Client: The target is a DUF2750 domain-containing protein from Bacteroidota, possibly one domain of it: MSEFFDQFFFDKAPIYSIIIEDDGRVAYAYLLKNGDIVSDVWLYNQLEAPINSEWKKSDMPFLNPQKFLQDVSILPILDLNEVNIKWINSEFNKLLFADIYIREKFIARLKEGLKPGWSAIVKLDGPLAKIM

The starting design is an 82-residue minibinder: MSRRGRRLTYRERIIFSPFVVRVKNALRGLLQEYGVPEDEIDRVLDSLAREAEEHPGDQPKIYRIGEEIIEEYRRRAERRRQ

Modelled complex:
């Protein structure tokens, strides 16, 4: 099982950053502003998607259940060079969106105040991600 | 320190904030399964977020609040089935 953890700062306004964490089971992204998480989104399951929801303390962070997923597989992140963040900002460096690409495929979008963010690989809105 | 746990260092925040997110995600998933309207879910999660701001770093308290919410809504859902 591969794990991944890294933090990606927005150069123009470094109070904004994204943490991507894969614990060997599932990967999530968190948008931070001044060290506070202001948005989050599921990225992919490493393990097979469960059929039933598993919303228990022992199962945190959760795998996204099968019913929410498109029929698309994403290989786990192995190298930080596989991740690119597209920071979309206003004229005054106010962050509007942060878009996450893994191996040049658009995977997810985060916006301050929206929890959860959007995923390009889900087919239903759920508690972990909304349809892009 | 007279205000222990009230002001978190950066490192403490990056531990505590993901924990709060995990609790909120659990609540959202369970409340959706119990049929709670999304606007009510949002109000519950906002209330939890405010508790987290008032008790920075206090993971046991935030978890207990989450468990109490889950139990209350589980009871409501069971009453509707009876």
């Amino acid at each position: 099982m591969s794990e991944f953890f890294d933090q990606f700062f927005f150069d123009k306004a470094p109070i904004y950053s994204i943490i991507i964490e894969d614990d060997g089971r599932v990967a999530y992204a968190y948008l931070l502003k001044n060290g506070d998480i202001v948005s989050d989104v599921w990225l992919y399951n490493q393990l097979e998607a469960p059929i039933n929801s598993e919303w228990k303390k022992s199962d945190m962070p959760f795998l996204n259940p099968q019913k929410f997923l498109q029929d698309v597989s994403i290989l786990p992140i192995l190298d930080l060079n596989e991740v690119n963040i597209k920071w979309i900002n206003s004229e005054f460096n106010k962050l509007l969106f942060a878009d996450i690409y893994i191996r040049e495929k658009f995977i997810a979008r985060l916006k301050e105040g929206l929890k959860p963010g959007w995923s390009a690989i889900v087919k239903l809105d759920g508690p972990l991600a909304k349809i892009m | 320190m007279s205000r222990r746990g009230r002001r978190l260092t950066y490192r403490e925040r990056i531990i505590f904030s993901p924990f709060v997110v995990r609790v909120k995600n659990a609540l959202r998933g369970l409340l959706q399964e119990y049929g709670v309207p999304e606007d009510e879910i949002d109000r519950v999660l906002d209330s939890l977020a405010r508790e987290a701001e008032e008790h920075p770093g206090d993971q046991p308290k935030i978890y207990r609040i989450g468990e109490e919410i889950i139990e209350e809504y589980r009871r409501r859902a069971e009453r509707r089935r009876q």

How does it sit on the target?

Consultant: Every structure and outcome here is a computational prediction, not an assay result. The binder mainly uses helix 1. Its Arg13 forms a salt bridge with target Asp36, while its Ser17, Pro18 and Val21 gather around Ile37 on a target strand. Farther along, its Arg22, Ala26, Leu30 and Glu33 meet a target loop carrying Trp55, Met60, Pro61 and Phe62. From helix 3, Tyr63 rests against target Lys57.

Client: What does Arg22→Ile/Glu33→Ile do?

Consultant: That design ranks worse than the start, which remains the baseline. Originally, binder Arg22 lies against target Met60 and Pro61, and Glu33 hydrogen-bonds to target Ser53 and Trp55. Isoleucine has neither their reach nor their polar ends, which may matter, but the design cannot be placed reliably, and neither change can be blamed alone.

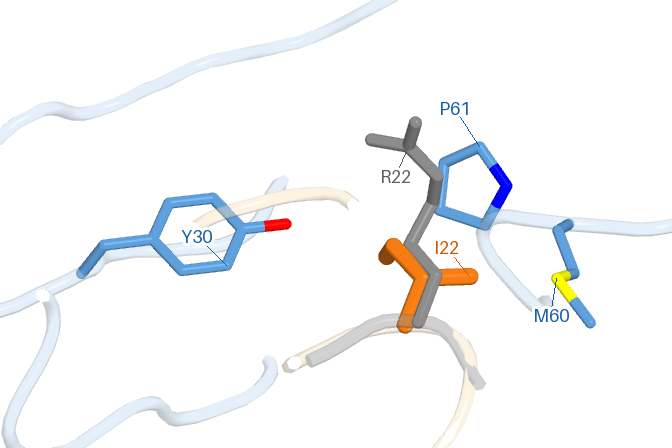
Arg22→Ile is overlaid on the earlier pose near target Tyr30, Met60 and Pro61, with the old side chain gray, the new one orange and target residues blue. These views use one predicted model apiece and draw its polar contacts as dashes; a bond that most other predictions lack is treated as absent in the text.

Client: How about Ser17→Val?

Consultant: It is predicted to weaken binding, so serine stays. Binder Ser17 touches target Ile37, and a branched, nonpolar side chain may fit poorly there. With no dependable pose for valine, that is only an inference.

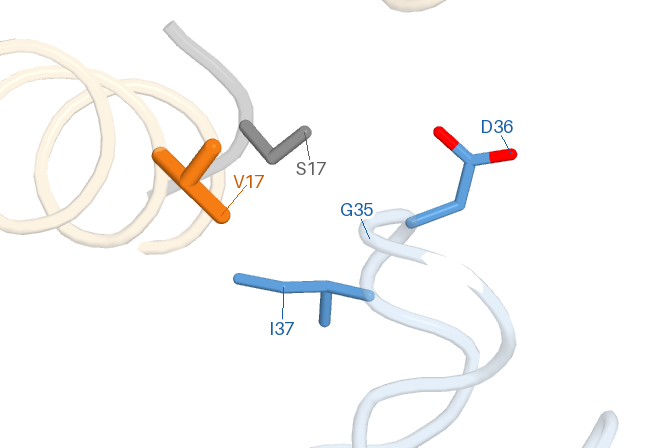
Ser17→Val is shown beside target Gly35, Asp36 and Ile37.

Client: And Tyr63→Trp, on helix 3?

Consultant: This design ranks far better and becomes the baseline. Tryptophan keeps tyrosine's contact with target Lys57 and also reaches target Met60, while binder Asn25 gains contact with target Phe62. The larger ring probably covers more of the loop's nonpolar surface, including the carbon stem of the lysine.

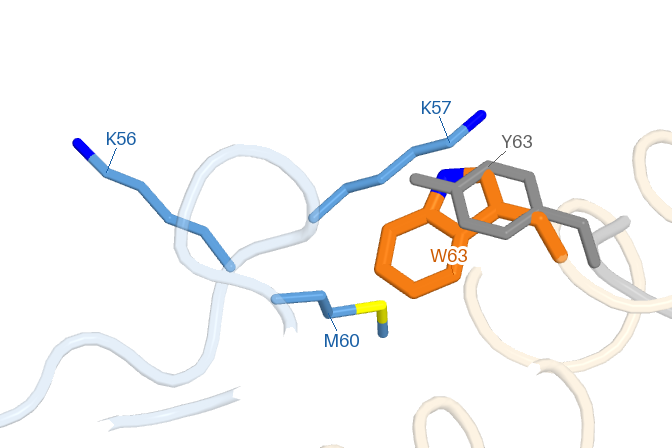
Tyr63→Trp appears with target Lys56, Lys57 and Met60.

Client: What happens with Pro18→Asp/Gly29→Phe?

Consultant: The pair is expected to hurt badly and is dropped. On helix 1, Asp18 exchanges proline's contact with target Ile37 for a hydrogen bond to target Tyr30, but puts negative charge near target Glu21. Where glycine only grazes the target, Phe29 presses on its Phe68 and Pro127. Binder Arg22, Asn25 and Glu33 each lose an interaction with the target loop. Repulsion, added bulk or both could be responsible.

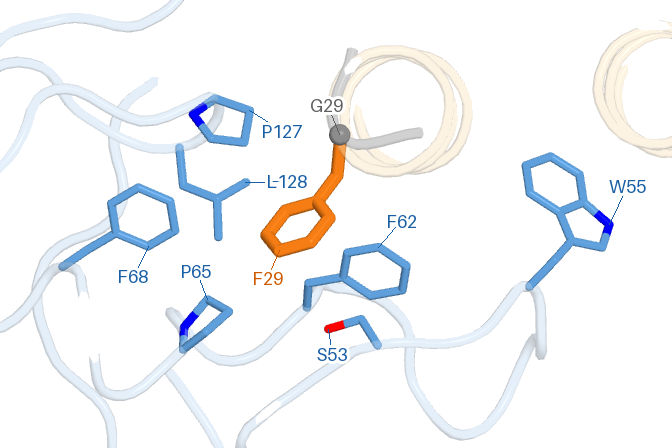
Gly29→Phe is shown among target residues including Trp55, Phe68 and Pro127.

Client: How does Arg13→His/Val21→Thr fare?

Consultant: It heavily underperforms the baseline in silico. Binder His13 hydrogen-bonds to the backbone of target Gly35 but lacks arginine's salt bridge to Asp36. Binder Thr21 keeps valine's contacts with target Tyr30 and Asp40 but loses Ile37. Threonine replaces a methyl group with a hydroxyl, which may suit this largely nonpolar patch poorly, though the two effects cannot be separated.

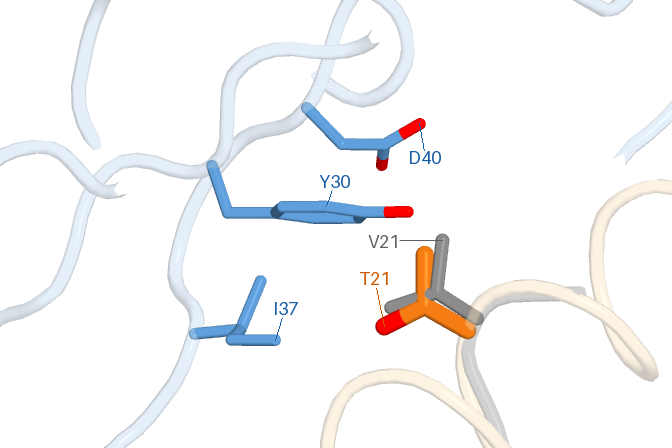
Val21→Thr is drawn with target Tyr30, Ile37 and Asp40.

Client: And Arg13→Lys/Val21→Ala, at the same positions?

Consultant: That ranks far worse, so the binder keeps Arg13 and Val21. No trustworthy pose emerges. Lysine preserves the charge that pairs with target Asp36, whereas alanine offers less surface to target Tyr30 and Ile37. Lost packing is therefore plausible, but unproven.

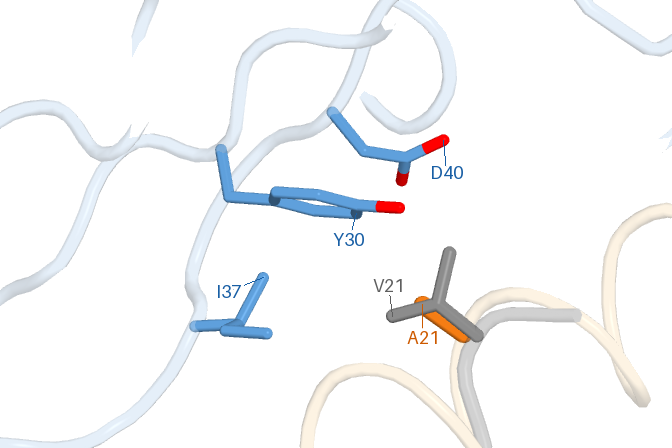
Val21→Ala is overlaid on the earlier pose beside target Tyr30, Ile37 and Asp40.

Client: What about Pro18→Met?

Consultant: It is predicted to strengthen binding greatly, and joins Trp63 in the baseline. Proline touches target Ile37, whereas methionine extends to Ile19 and Tyr30 on the target's strands. A flexible, uncharged side chain seems to suit that surface. Removing proline may also steady helix 1, although the earlier design with aspartate removes it too.

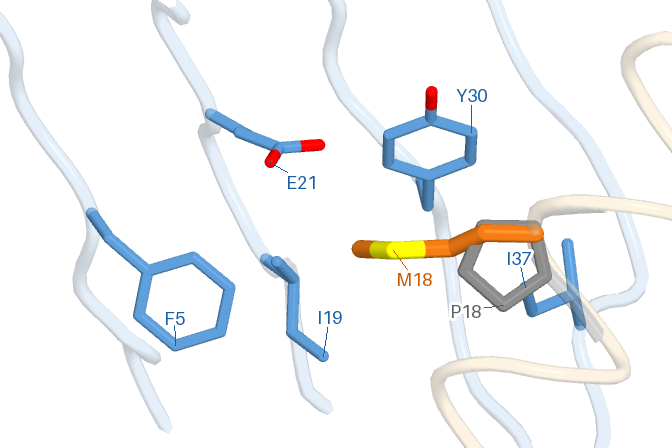
Pro18→Met appears with target Phe5, Ile19, Glu21, Tyr30 and Ile37.

Client: What is the prediction for Arg28→Gln?

Consultant: It ranks about the same, and arginine stays. Glutamine retains contact with target Pro127 but gives up Pro116 and a hydrogen bond to the backbone of target Lys115. Nearby on helix 1, Lys24 gains a salt bridge to target Asp40 and escapes a charge conflict with Lys115. The gains and losses may cancel.

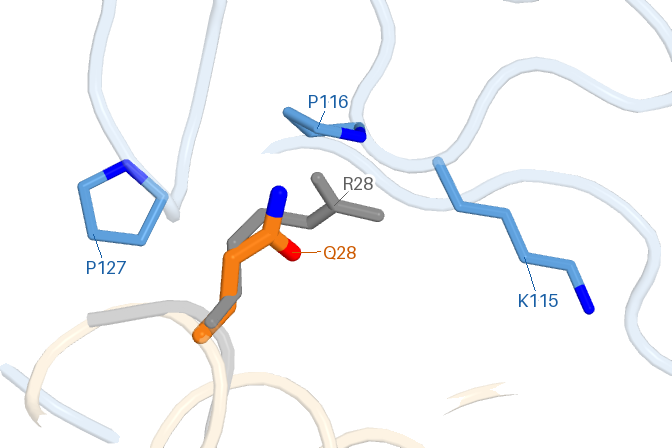
Arg28→Gln is shown near target Lys115, Pro116 and Pro127.

Client: How does Trp63→Arg compare?

Consultant: It is expected to reduce affinity sharply, so tryptophan is retained. Arginine only brushes target Ser58 and Met60, where tryptophan sits against Lys57 and Met60. Some new contacts along helix 1 apparently fail to compensate. Taken with the tyrosine result, this suggests that the position needs a broad aromatic face more than length.

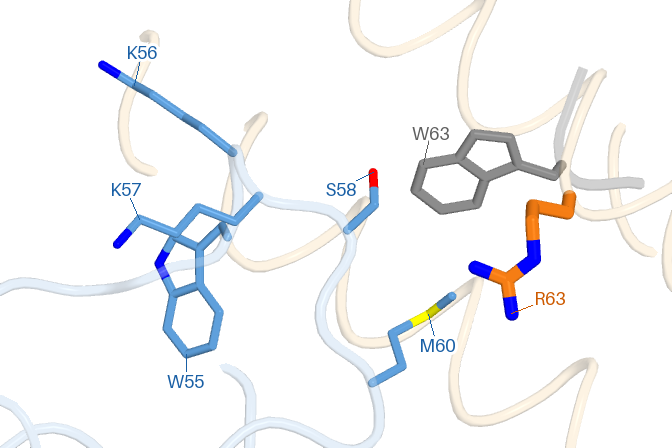
Trp63→Arg is drawn with target Trp55, Lys56, Lys57, Ser58 and Met60.

Client: What comes of Asn25→Arg/Ala26→Gln?

Consultant: This design outperforms the baseline in silico, and both helix 1 changes carry forward. Binder Asn25 touches target Phe62 and Leu128; arginine instead forms a salt bridge with target Asp40 and lies against Lys115 and Pro127. Binder Gln26 keeps alanine's contact with target Phe62, adds Trp55 and hydrogen-bonds to the backbone of Glu54. Longer side chains seem to reach new polar partners, although binder Tyr10 loses its hydrogen bond to target Gln7. The credit belongs to the pair.

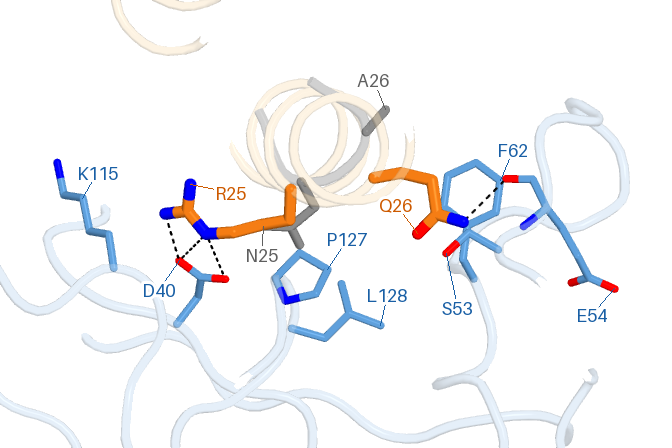
Asn25→Arg/Ala26→Gln is shown with target residues including Asp40, Glu54, Phe62, Lys115 and Pro127.

Client: And Arg13→Tyr?

Consultant: Predicted binding is essentially unchanged, and the baseline stands. Arginine has a salt bridge to target Asp36 and a hydrogen bond to the Gly35 backbone, while tyrosine simply hydrogen-bonds to Asp36. Positive charge thus looks dispensable here. That casts suspicion on binder position 21 in the earlier paired changes, though their baseline differs.

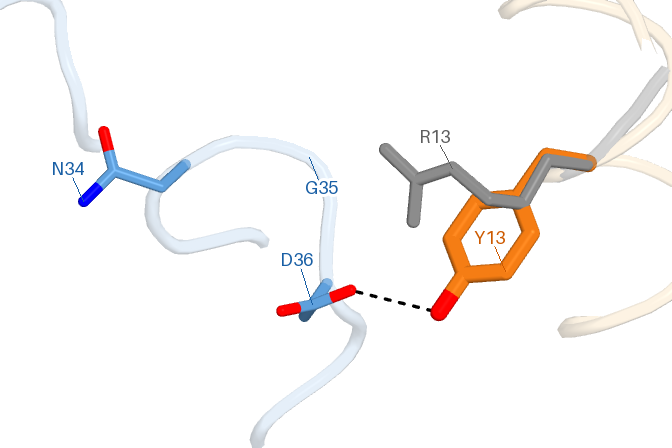
Arg13→Tyr appears beside target Asn34, Gly35 and Asp36.

Client: What does Gly66→Arg/Ile70→Met do on helix 3?

Consultant: It is expected to hurt and is set aside. Binder Ile70 rests on target Trp55, but methionine merely skims Lys56. Binder Arg66, like the glycine it replaces, hardly meets the target loop. Binder Val23 also loses contact with Trp55, so poorer coverage of that ring may outweigh contacts gained elsewhere.

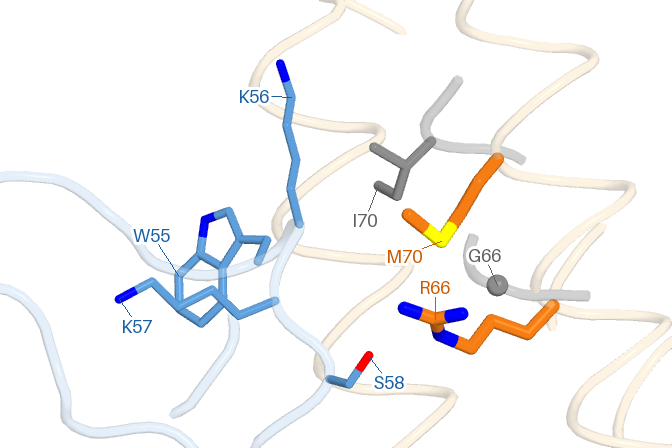
Gly66→Arg/Ile70→Met is drawn with target Trp55, Lys56, Lys57 and Ser58.

Client: How about Leu30→Phe?

Consultant: It ranks level with the baseline, so leucine remains. Both side chains reach target Ser53 and Trp55 from helix 1, and phenylalanine adds Glu54. However, binder Gln26 and Glu33 lose their hydrogen bonds to that stretch, perhaps offsetting the extra packing.

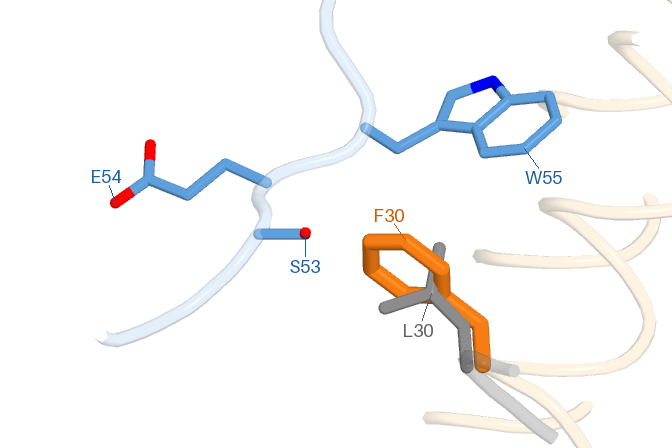
Leu30→Phe is shown against target Ser53, Glu54 and Trp55.

Client: What happens with Pro60→Glu?

Consultant: It is expected neither to help nor to hurt, and is not adopted. This helix 3 proline scarcely reaches target Lys57, whereas glutamate forms a salt bridge with it. Such pairs can yield little because both charges already interact well with water, which may be the case here.

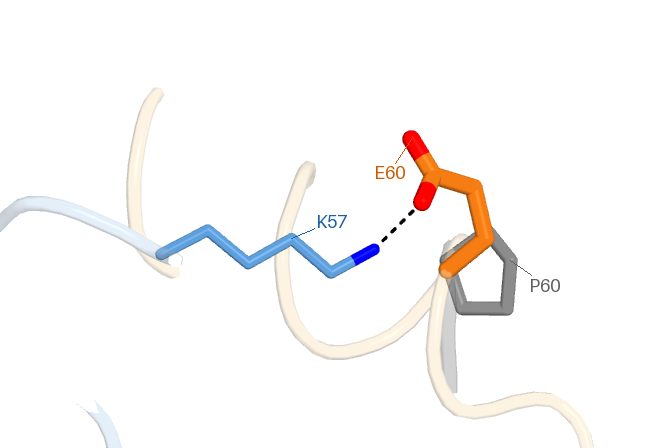
Pro60→Glu appears with target Lys57.

Client: And Glu33→Arg?

Consultant: The design performs about equally in silico, leaving the baseline as it is. Glutamate hydrogen-bonds to target Ser53; arginine bonds to that residue's backbone and touches target Asn52. Since reversing the charge matters so little, this helix 1 position seems to accept different long, polar side chains.

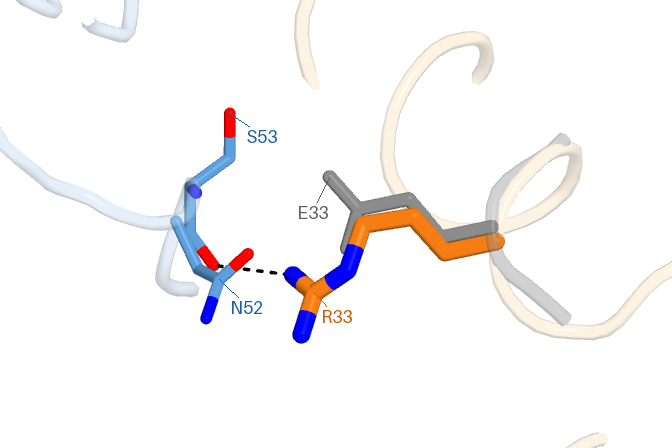
Glu33→Arg is drawn beside target Asn52 and Ser53.

Client: How does Ser17→Gln fare?

Consultant: Expected affinity hardly moves, and serine is kept. Glutamine preserves the contact with target Ile37 and adds hydrogen bonds to target Asp36 and the backbones of Gly35 and Ile37. The contacts do not explain the absence of a gain. Set beside valine, the result hints that polarity or shape matters more here than size.

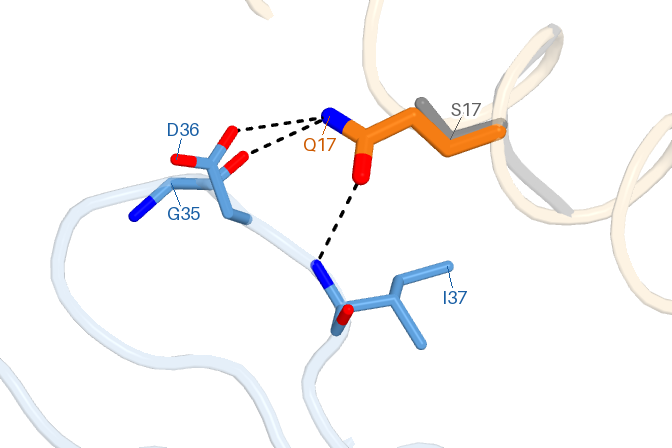
Ser17→Gln is shown with target Gly35, Asp36 and Ile37.

Client: What about Val23→Asp?

Consultant: It is predicted to weaken binding severely, so valine stays. From helix 1, Val23 nestles against target Trp55 and Met60. Aspartate gives no reliable pose, but burying a charge against those nonpolar side chains would probably be costly, since it must shed water without gaining an opposite charge.

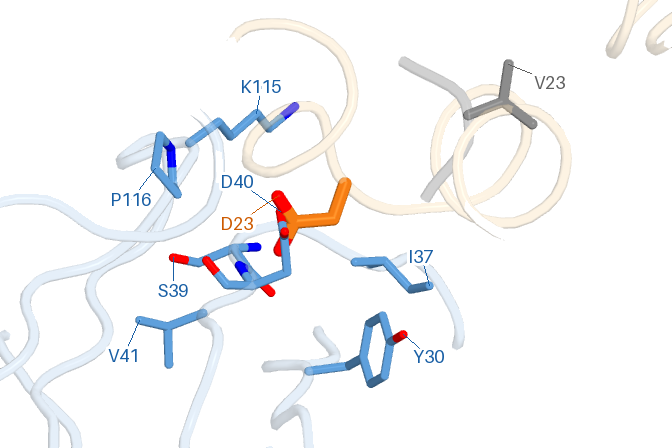
Val23→Asp is overlaid on the earlier pose, with target residues including Tyr30, Ile37, Asp40 and Lys115.

Client: Which design is best overall?

Consultant: The one carrying Pro18→Met/Asn25→Arg/Ala26→Gln/Tyr63→Trp. It ranks far better than the start, and its interface is modelled with confidence. Its sequence is: MSRRGRRLTYRERIIFSMFVVRVKRQLRGLLQEYGVPEDEIDRVLDSLAREAEEHPGDQPKIWRIGEEIIEEYRRRAERRRQ

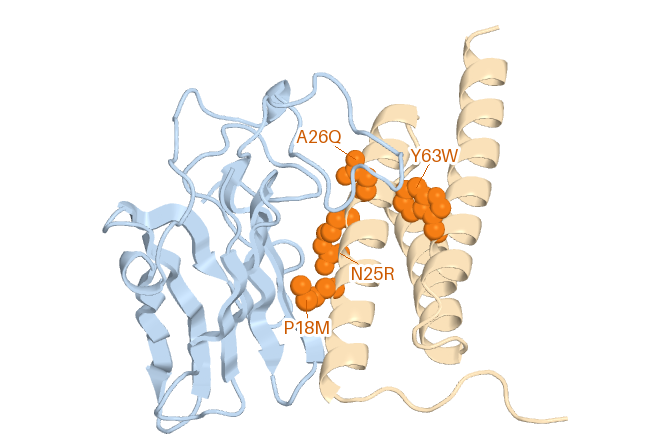
The final complex shows the target in pale blue and the binder in pale orange, with side chains that differ from the start as orange spheres.

Client: So what does this target want from a binder?

Consultant: The predictions favor nonpolar cover over two areas. On the target's strands, around Tyr30 and Ile37, that means a flexible hydrophobic side chain such as methionine at binder position 18, and probably valine at 21. On the target loop bearing Trp55, Met60 and Phe62, it means a large aromatic at binder position 63, supported by the binder's Val23, Leu27, Leu30 and Ile70.

They also favor long polar side chains between these areas: binder Arg22 and Arg25 pair with target Asp40, and binder Gln26 reaches the loop's backbone, though the evidence for each comes from paired changes. Binder positions 13, 17, 28, 33 and 60 each accept a polar replacement, but extra hydrogen bonds or a salt bridge there bring no predicted gain.

On the binder, the predictions argue against aspartate at 23, arginine at 63 and valine at 17. Less certainly, they discourage an acid at 18 near target Glu21, bulk at binder position 29, a smaller or polar residue at binder position 21, and changes that uncover target Trp55.